The target is a type II toxin-antitoxin system VapC family toxin from Cytophagales.

Target sequence: MTLMRLWMISRTICKCMKYLLDMHVLLWLLEDDTLIPVETLINLKKPVNRLSVSIVSIWEIGIKQSLGKLSLTRSIQDIINELPNLSIALMPILPTHIIELTKLPFHHHDPFDRLLIAQSLSEGLTVVSKDAYFPLYSISVKWK

Starting nanobody, numbered sequentially along the chain: EVQLVESGGGLVQAGGSLRLSCVASGIPISLTAMAWYRQPPGNERDWVATIFMFLLEYADSVKGRFTVSRDNAKNTLYLQMNSLEPEDTATYYCWDNILKIWGQGTLVTVSS

The predicted pose of the binder on its target:
């Protein structure tokens, strides 16, 4: 009984977290991770944790870069090619994400944010973002 | 340089219709999320409608009366406003969500 209890406690402590990064967190991980809170950064770097980024965030980066509004030394192709090296999965938009989006309340009206929220709900992910609007939704948010 | 220029505002009687235009320069509107907001006199800016890819979203107060659309060849966003009410009186603004920029606005006045 005592050994079984210790075994169960050990298994609970080793739970895997599944994170969805917003665009800014992705860029900070690539360029300057000192902009990410230390506790959050430690969690993002744990090998047991799973990281993902939405194709919508790649879309936003691509547009801003093509307009000269984003100061990156990397091309969009280089960013995409580095995702596997950082163990970051690239998540497409699925029909289930769109269905979830139609159910969301309007705490704010940013469609990129609302799509990330819908994806996090549909896929059981914790959003990593500094944005103050995300905690207003019934989702898990990591920033600190 | 990216610019948004609204036009088409004016005075209209209640129950009437009006179409607003927003001409965008420096950003292809087909690739971004575009929105209409309105600011009634003495009030905050309120969201009206968004167009992003194939998704159209409307504030409850305008559903069934307003239609957002775009013409990619003219790089122009539209707001068709039907069954106008005095409460629709506001300055209407075009908004680009990626660059977080506003147009200068166009005034719509709905008389009773």

All structures and changes in binding described here were predicted, not measured.

## Trial 1: N97L/L99N

In the nanobody's CDR3, Asn97 rested against target Phe112, and Leu99 against target Leu67 and Lys69. Under N97L/L99N, predicted binding was far worse, and the starting design remained the template. The variant could not be placed reliably on the target. Putting a polar amide beside Leu67 may have been costly, although Leu97 could also have been responsible.

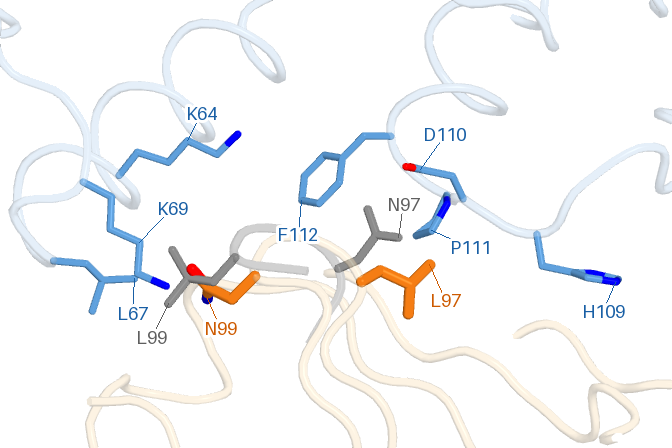
N97L/L99N near target Leu67, Lys69 and Phe112, with old side chains gray, new ones orange and target residues blue. The close-ups each come from a single predicted structure, whose polar contacts are dashed; a bond that most other predictions lack is treated as absent in the text.

## Trial 2: S30D/L31M

In CDR1, Ser30 grazed target Trp59, while Leu31 made a backbone hydrogen bond to Trp59 and lay against target Ile63. Binding-wise, the S30D/L31M variant was predicted to be impaired, and it was dropped. No dependable pose emerged, but a charged aspartate may have been a poor neighbor for this nonpolar patch.

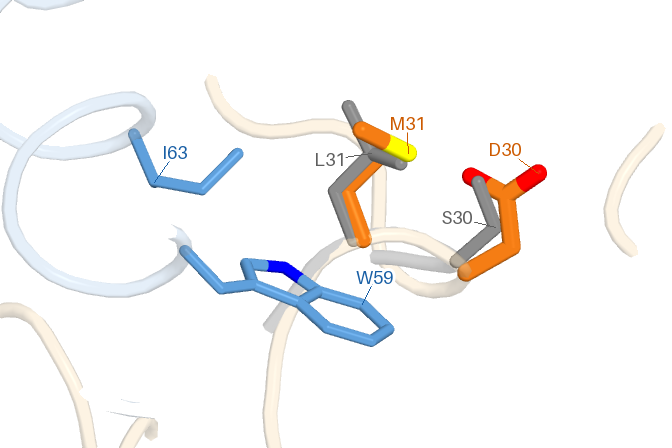
S30D/L31M beside target Trp59 and Ile63.

## Trial 3: L31I/M53G/N97F

Leu31 touched target Trp59 and Ile63, CDR2's Met53 leaned on Trp59, and Asn97 met target Phe112. Grafting L31I/M53G/N97F onto the template improved its modelled grip, and the variant became the new template.

Ile31 kept the leucine's contacts. Gly53 had no lasting contact, but binder Phe52 now reached Trp59, while binder Phe54 left the target's Ile98. Phe97 spread across target His109, Asp110 and Pro111. A ring covering this loop and the adjoining proline plausibly helped, though the three mutations were not separated.

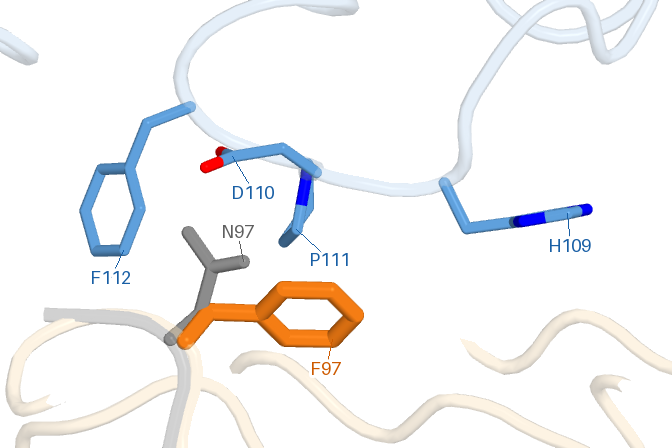
N97F with target His109, Asp110, Pro111 and Phe112.

## Trial 4: I31T/F52L

Ile31 contacted target Trp59 and Ile63, and Phe52 sat against target Trp59, Pro111 and Phe112. Under I31T/F52L, computed binding was better, so both mutations were carried forward.

Thr31 lost the backbone hydrogen bond and only brushed Ile63. Leu52 kept all three partners, while binder Thr50 gained target Pro111 and binder Leu55 gained target Leu115. The smaller leucine may have let CDR2 settle closer to the target.

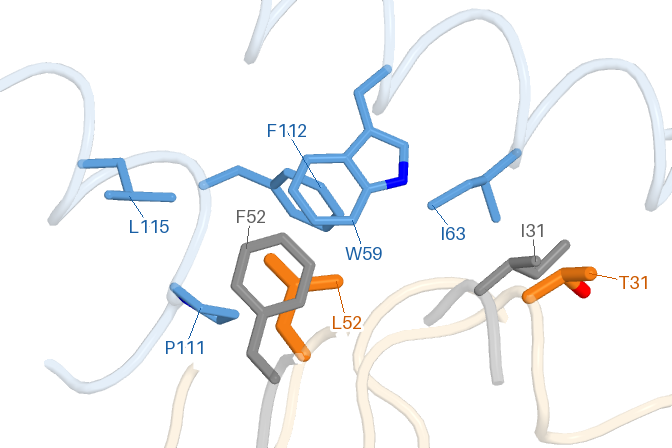
I31T/F52L among target Trp59, Ile63, Pro111 and Phe112.

## Trial 5: I29V/L99M

Ile29 in CDR1 had no consistent partner, and Leu99 lay on target Leu67 and Lys69. The I29V/L99M variant showed improved binding in the prediction and took over as the template.

Val29 stayed clear of the target, and Met99 kept the same two neighbors, so the contacts did not explain the gain. Flexible methionine may have fitted better along Leu67 and the hydrocarbon stem of Lys69.

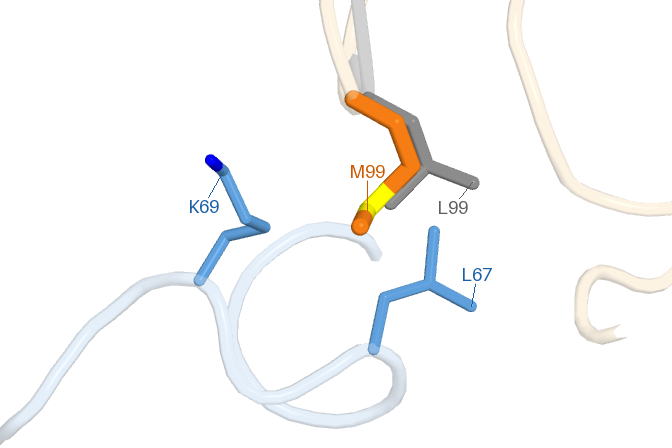
L99M beside target Leu67 and Lys69.

## Trial 6: T31L/L52M/F97N

Thr31 skimmed target Ile63, Leu52 met target Trp59, Pro111 and Phe112, and Phe97 covered target His109 through Pro111. Adding T31L/L52M/F97N greatly loosened the template's predicted grip, and none was retained.

Leu31 restored the hydrogen bond to Trp59, Met52 kept the leucine's partners, and binder Leu55 reached the target's Ile98. Asn97, however, touched only Pro111. Uncovering His109 and Asp110 probably outweighed the added contacts.

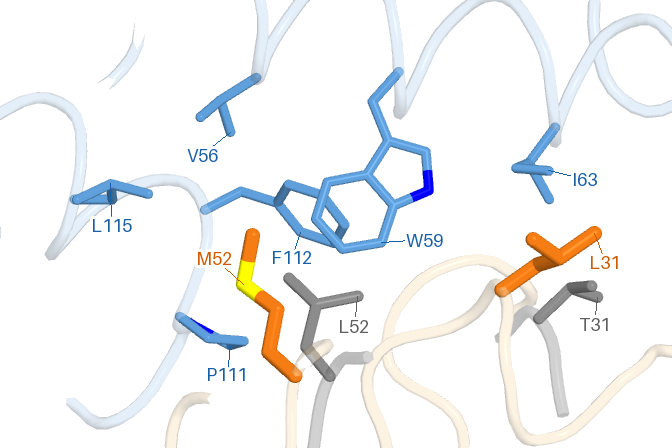
T31L/L52M near target Trp59, Ile63, Pro111 and Phe112.

## Trial 7: L52F/Y58L

Leu52 nestled among target Trp59, Pro111 and Phe112, while Tyr58 in CDR2 only grazed target Phe106. Under L52F/Y58L, binding was expected to be worse, and the template stood.

Phe52 added target Leu115, and binder Thr31 formed a backbone hydrogen bond to Trp59, but Leu58 lost touch with the target. Extra contacts were not enough, perhaps because the ring fitted less comfortably than leucine or because Tyr58 had supported CDR2.

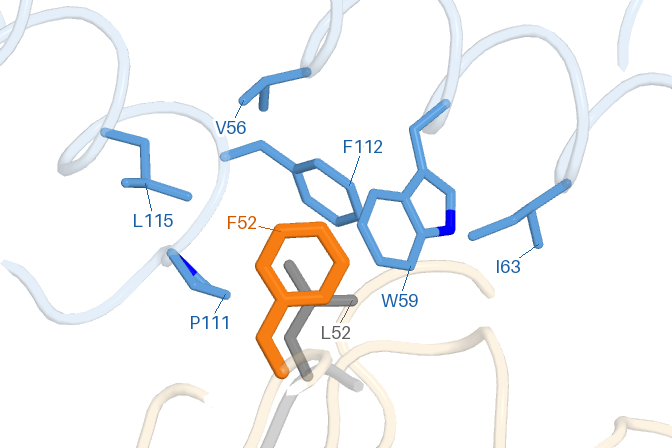
L52F with target Trp59, Pro111, Phe112 and Leu115.

## Trial 8: T32S/L52N

CDR1's Thr32 lightly touched target Ile63 and Leu67, and Leu52 lay against target Trp59, Pro111 and Phe112. Binding-wise, T32S/L52N was severely impaired in the model and was set aside.

Ser32 made no stable contact, Asn52 retained only Pro111, and binder Leu55 lost target Leu101. Asparagine is close to leucine in size, so its polarity was the likelier problem beside two aromatic rings.

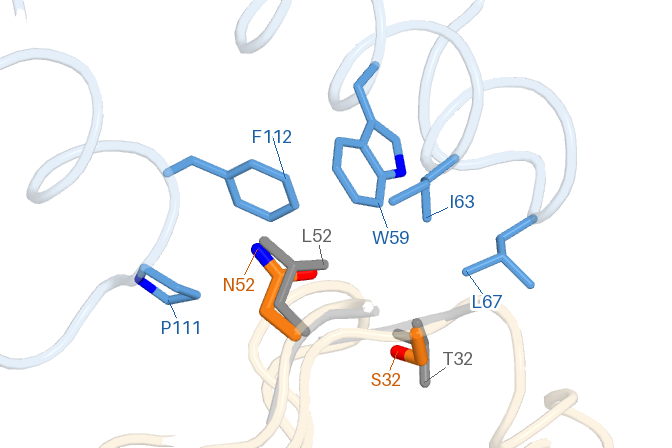
T32S/L52N near target Trp59, Ile63, Leu67, Pro111 and Phe112.

## Trial 9: T31I/L55I

Thr31 made glancing contact with target Ile63, and CDR2's Leu55 rested on target Leu101 and Leu115. Introducing T31I/L55I tightened the predicted grip, giving a new template.

Ile31 brushed target Ile63 and Ser66, while Ile55 kept only Leu115. These contacts offered no clear explanation, though isoleucine's branching near the backbone may have steadied CDR2.

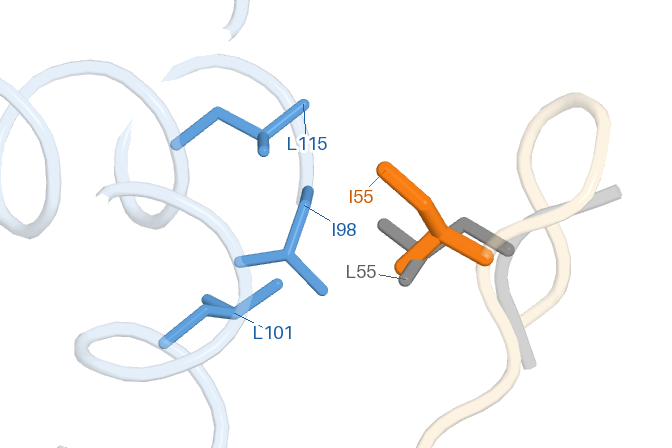
L55I beside target Ile98, Leu101 and Leu115.

## Trial 10: L52F/F97N

Leu52 contacted target Trp59, Pro111 and Phe112, and Phe97 spanned target His109 through Pro111. With L52F/F97N, computed binding was much worse, and the pair was discarded.

Phe52 kept the same partners, but Asn97 again held only Pro111. On the binder, Ile55 gained target Leu101 and Lys100 formed a salt bridge with target Asp110, while Glu57 lost Leu101 and Ile98 lost target Leu67. Both variants restoring Asn97 had suffered large predicted losses, suggesting that the ring mattered.

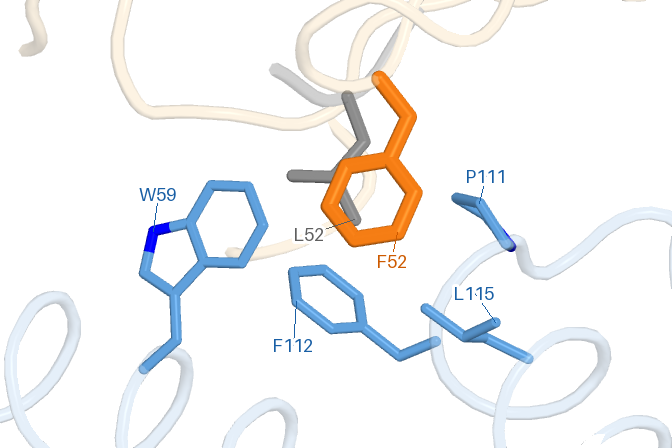
L52F among target Trp59, Pro111, Phe112 and Leu115.

## Trial 11: L52D/I55K

Leu52 sat against target Trp59, Pro111 and Phe112, and Ile55 against target Leu115. The L52D/I55K variant was predicted to be badly impaired and went no further. It had no trustworthy pose. Both mutations put charges where the target offered nonpolar surface, and stripping water from those charges was probably too costly.

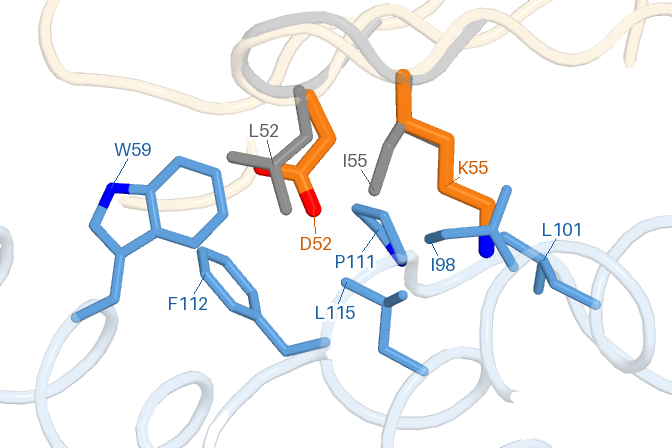
L52D/I55K laid onto the template's pose, near target Trp59, Pro111, Phe112 and Leu115.

## Trial 12: L52V/F97Y

Leu52 touched target Trp59, Pro111 and Phe112, while Phe97 lay across target His109, Asp110 and Pro111. Grafting on L52V/F97Y sharply weakened the modelled grip, so the template was unchanged.

Both new residues kept those partners, and Tyr97 added a hydrogen bond to the His109 backbone. The contacts left the loss unexplained. Valine may have underfilled its site, or the tyrosine hydroxyl may have been awkward to accommodate.

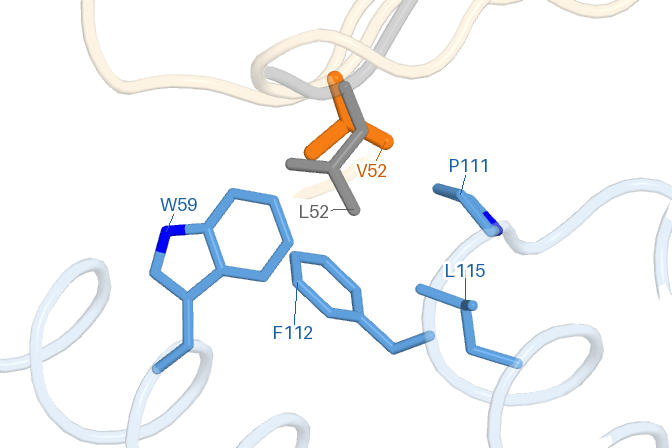
L52V with target Trp59, Pro111, Phe112 and Leu115.

## Trial 13: G53M/M99L

Gly53 just reached target Trp59, and Met99 rested on target Leu67 and Lys69. Under G53M/M99L, which restored two starting residues, predicted binding was worse, and neither was kept.

Met53 leaned on Trp59 again, binder Ala33 gained target Pro111, and binder Ile55 gained target Ile98 and Leu101. However, Leu99 only skimmed its partners, and the binder's Ile98 lost Leu67. Looser CDR3 packing may have outweighed the gains elsewhere.

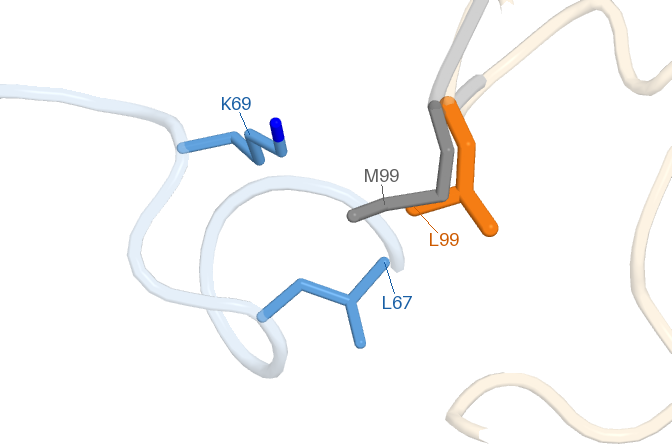
M99L beside target Leu67 and Lys69.

## Trial 14: I31L/L52F/E57N

Ile31 brushed target Ile63 and Ser66, and Leu52 met target Trp59, Pro111 and Phe112. Glu57 in CDR2 lay along target Leu101, Phe106 and Arg114, forming a salt bridge with the arginine. Binding-wise, I31L/L52F/E57N was heavily impaired in the prediction and was not adopted.

Leu31 regained the hydrogen bond to Trp59 and Phe52 kept its partners, but Asn57 retained only Phe106. Binder Ala33 and Phe97 picked up Pro111 and Phe112, respectively, while binder Ile98 lost target Leu67. The shorter, neutral asparagine could not form the salt bridge, which likely contributed.

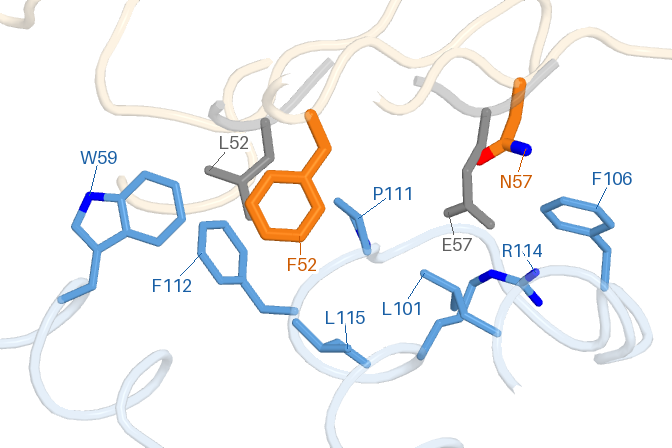
L52F/E57N near target Trp59, Leu101, Phe106, Phe112 and Arg114.

## Trial 15: L52Y/Y58F

Leu52 lay among target Trp59, Pro111 and Phe112, and Tyr58 grazed target Phe106. Placing L52Y/Y58F on the template greatly loosened its computed grip, and the variant was rejected.

Tyr52 traded Phe112 for target Leu115, and Phe58 made no lasting contact. Binder Ile55 gained target Leu101, but binder Glu57 lost it, and binder Ile98 lost target Leu67. The bulky, hydroxyl-bearing ring may have shifted the nanobody's seating.

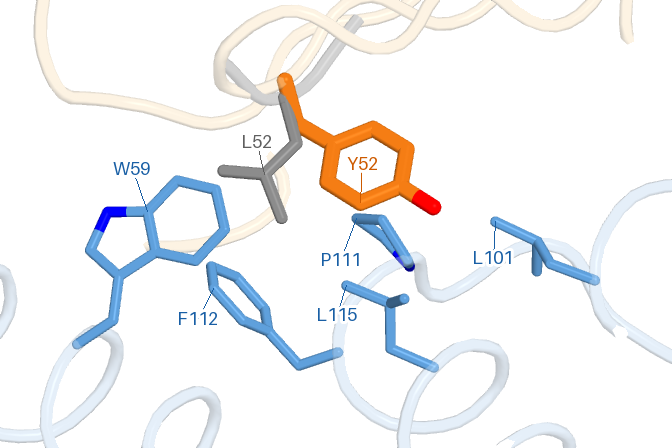
L52Y with target Trp59, Pro111, Phe112 and Leu115.

## What the predictions favor

The best design came from trial 9 and carried I29V/L31I/F52L/M53G/L55I/N97F/L99M. It had a confidently modelled interface and was predicted to bind far better than the starting nanobody.

Final sequence: EVQLVESGGGLVQAGGSLRLSCVASGIPVSITAMAWYRQPPGNERDWVATILGFILEYADSVKGRFTVSRDNAKNTLYLQMNSLEPEDTATYYCWDFIMKIWGQGTLVTVSS

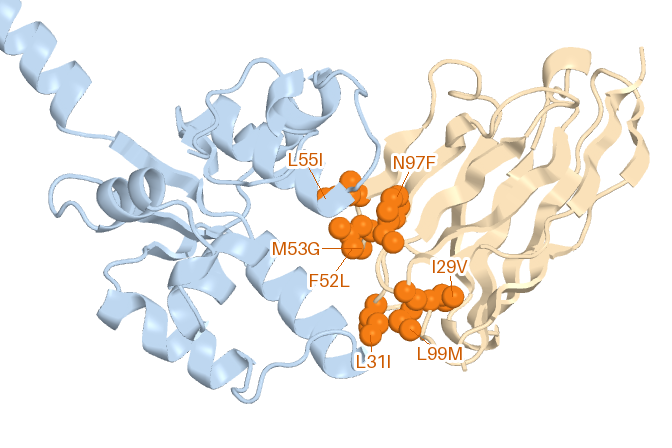
The final complex, with the target pale blue, the binder pale orange and side chains that differ from the start as orange spheres.

The predictions favor well-fitted nonpolar side chains, although mutations always came in groups, so individual preferences are inferred. At the center, they favor Leu52 against target Trp59, Pro111 and Phe112, and Phe97 across target His109 through Pro111. Around these, binder Ile98 and Met99 cover the target's Ile63, Lys64, Leu67 and Lys69, binder Ile55 meets Leu115, and framework Trp47 meets Phe106 and His109. An acidic residue at binder position 57 suits target Arg114.

The changes to avoid are polar or charged residues at binder position 52, a charge at 55, and the loss of Phe97 or Glu57. Every variant that replaced Leu52 fared worse, even with another nonpolar residue. Extra contacts, including the backbone hydrogen bond to target Trp59, did not guarantee better predicted binding.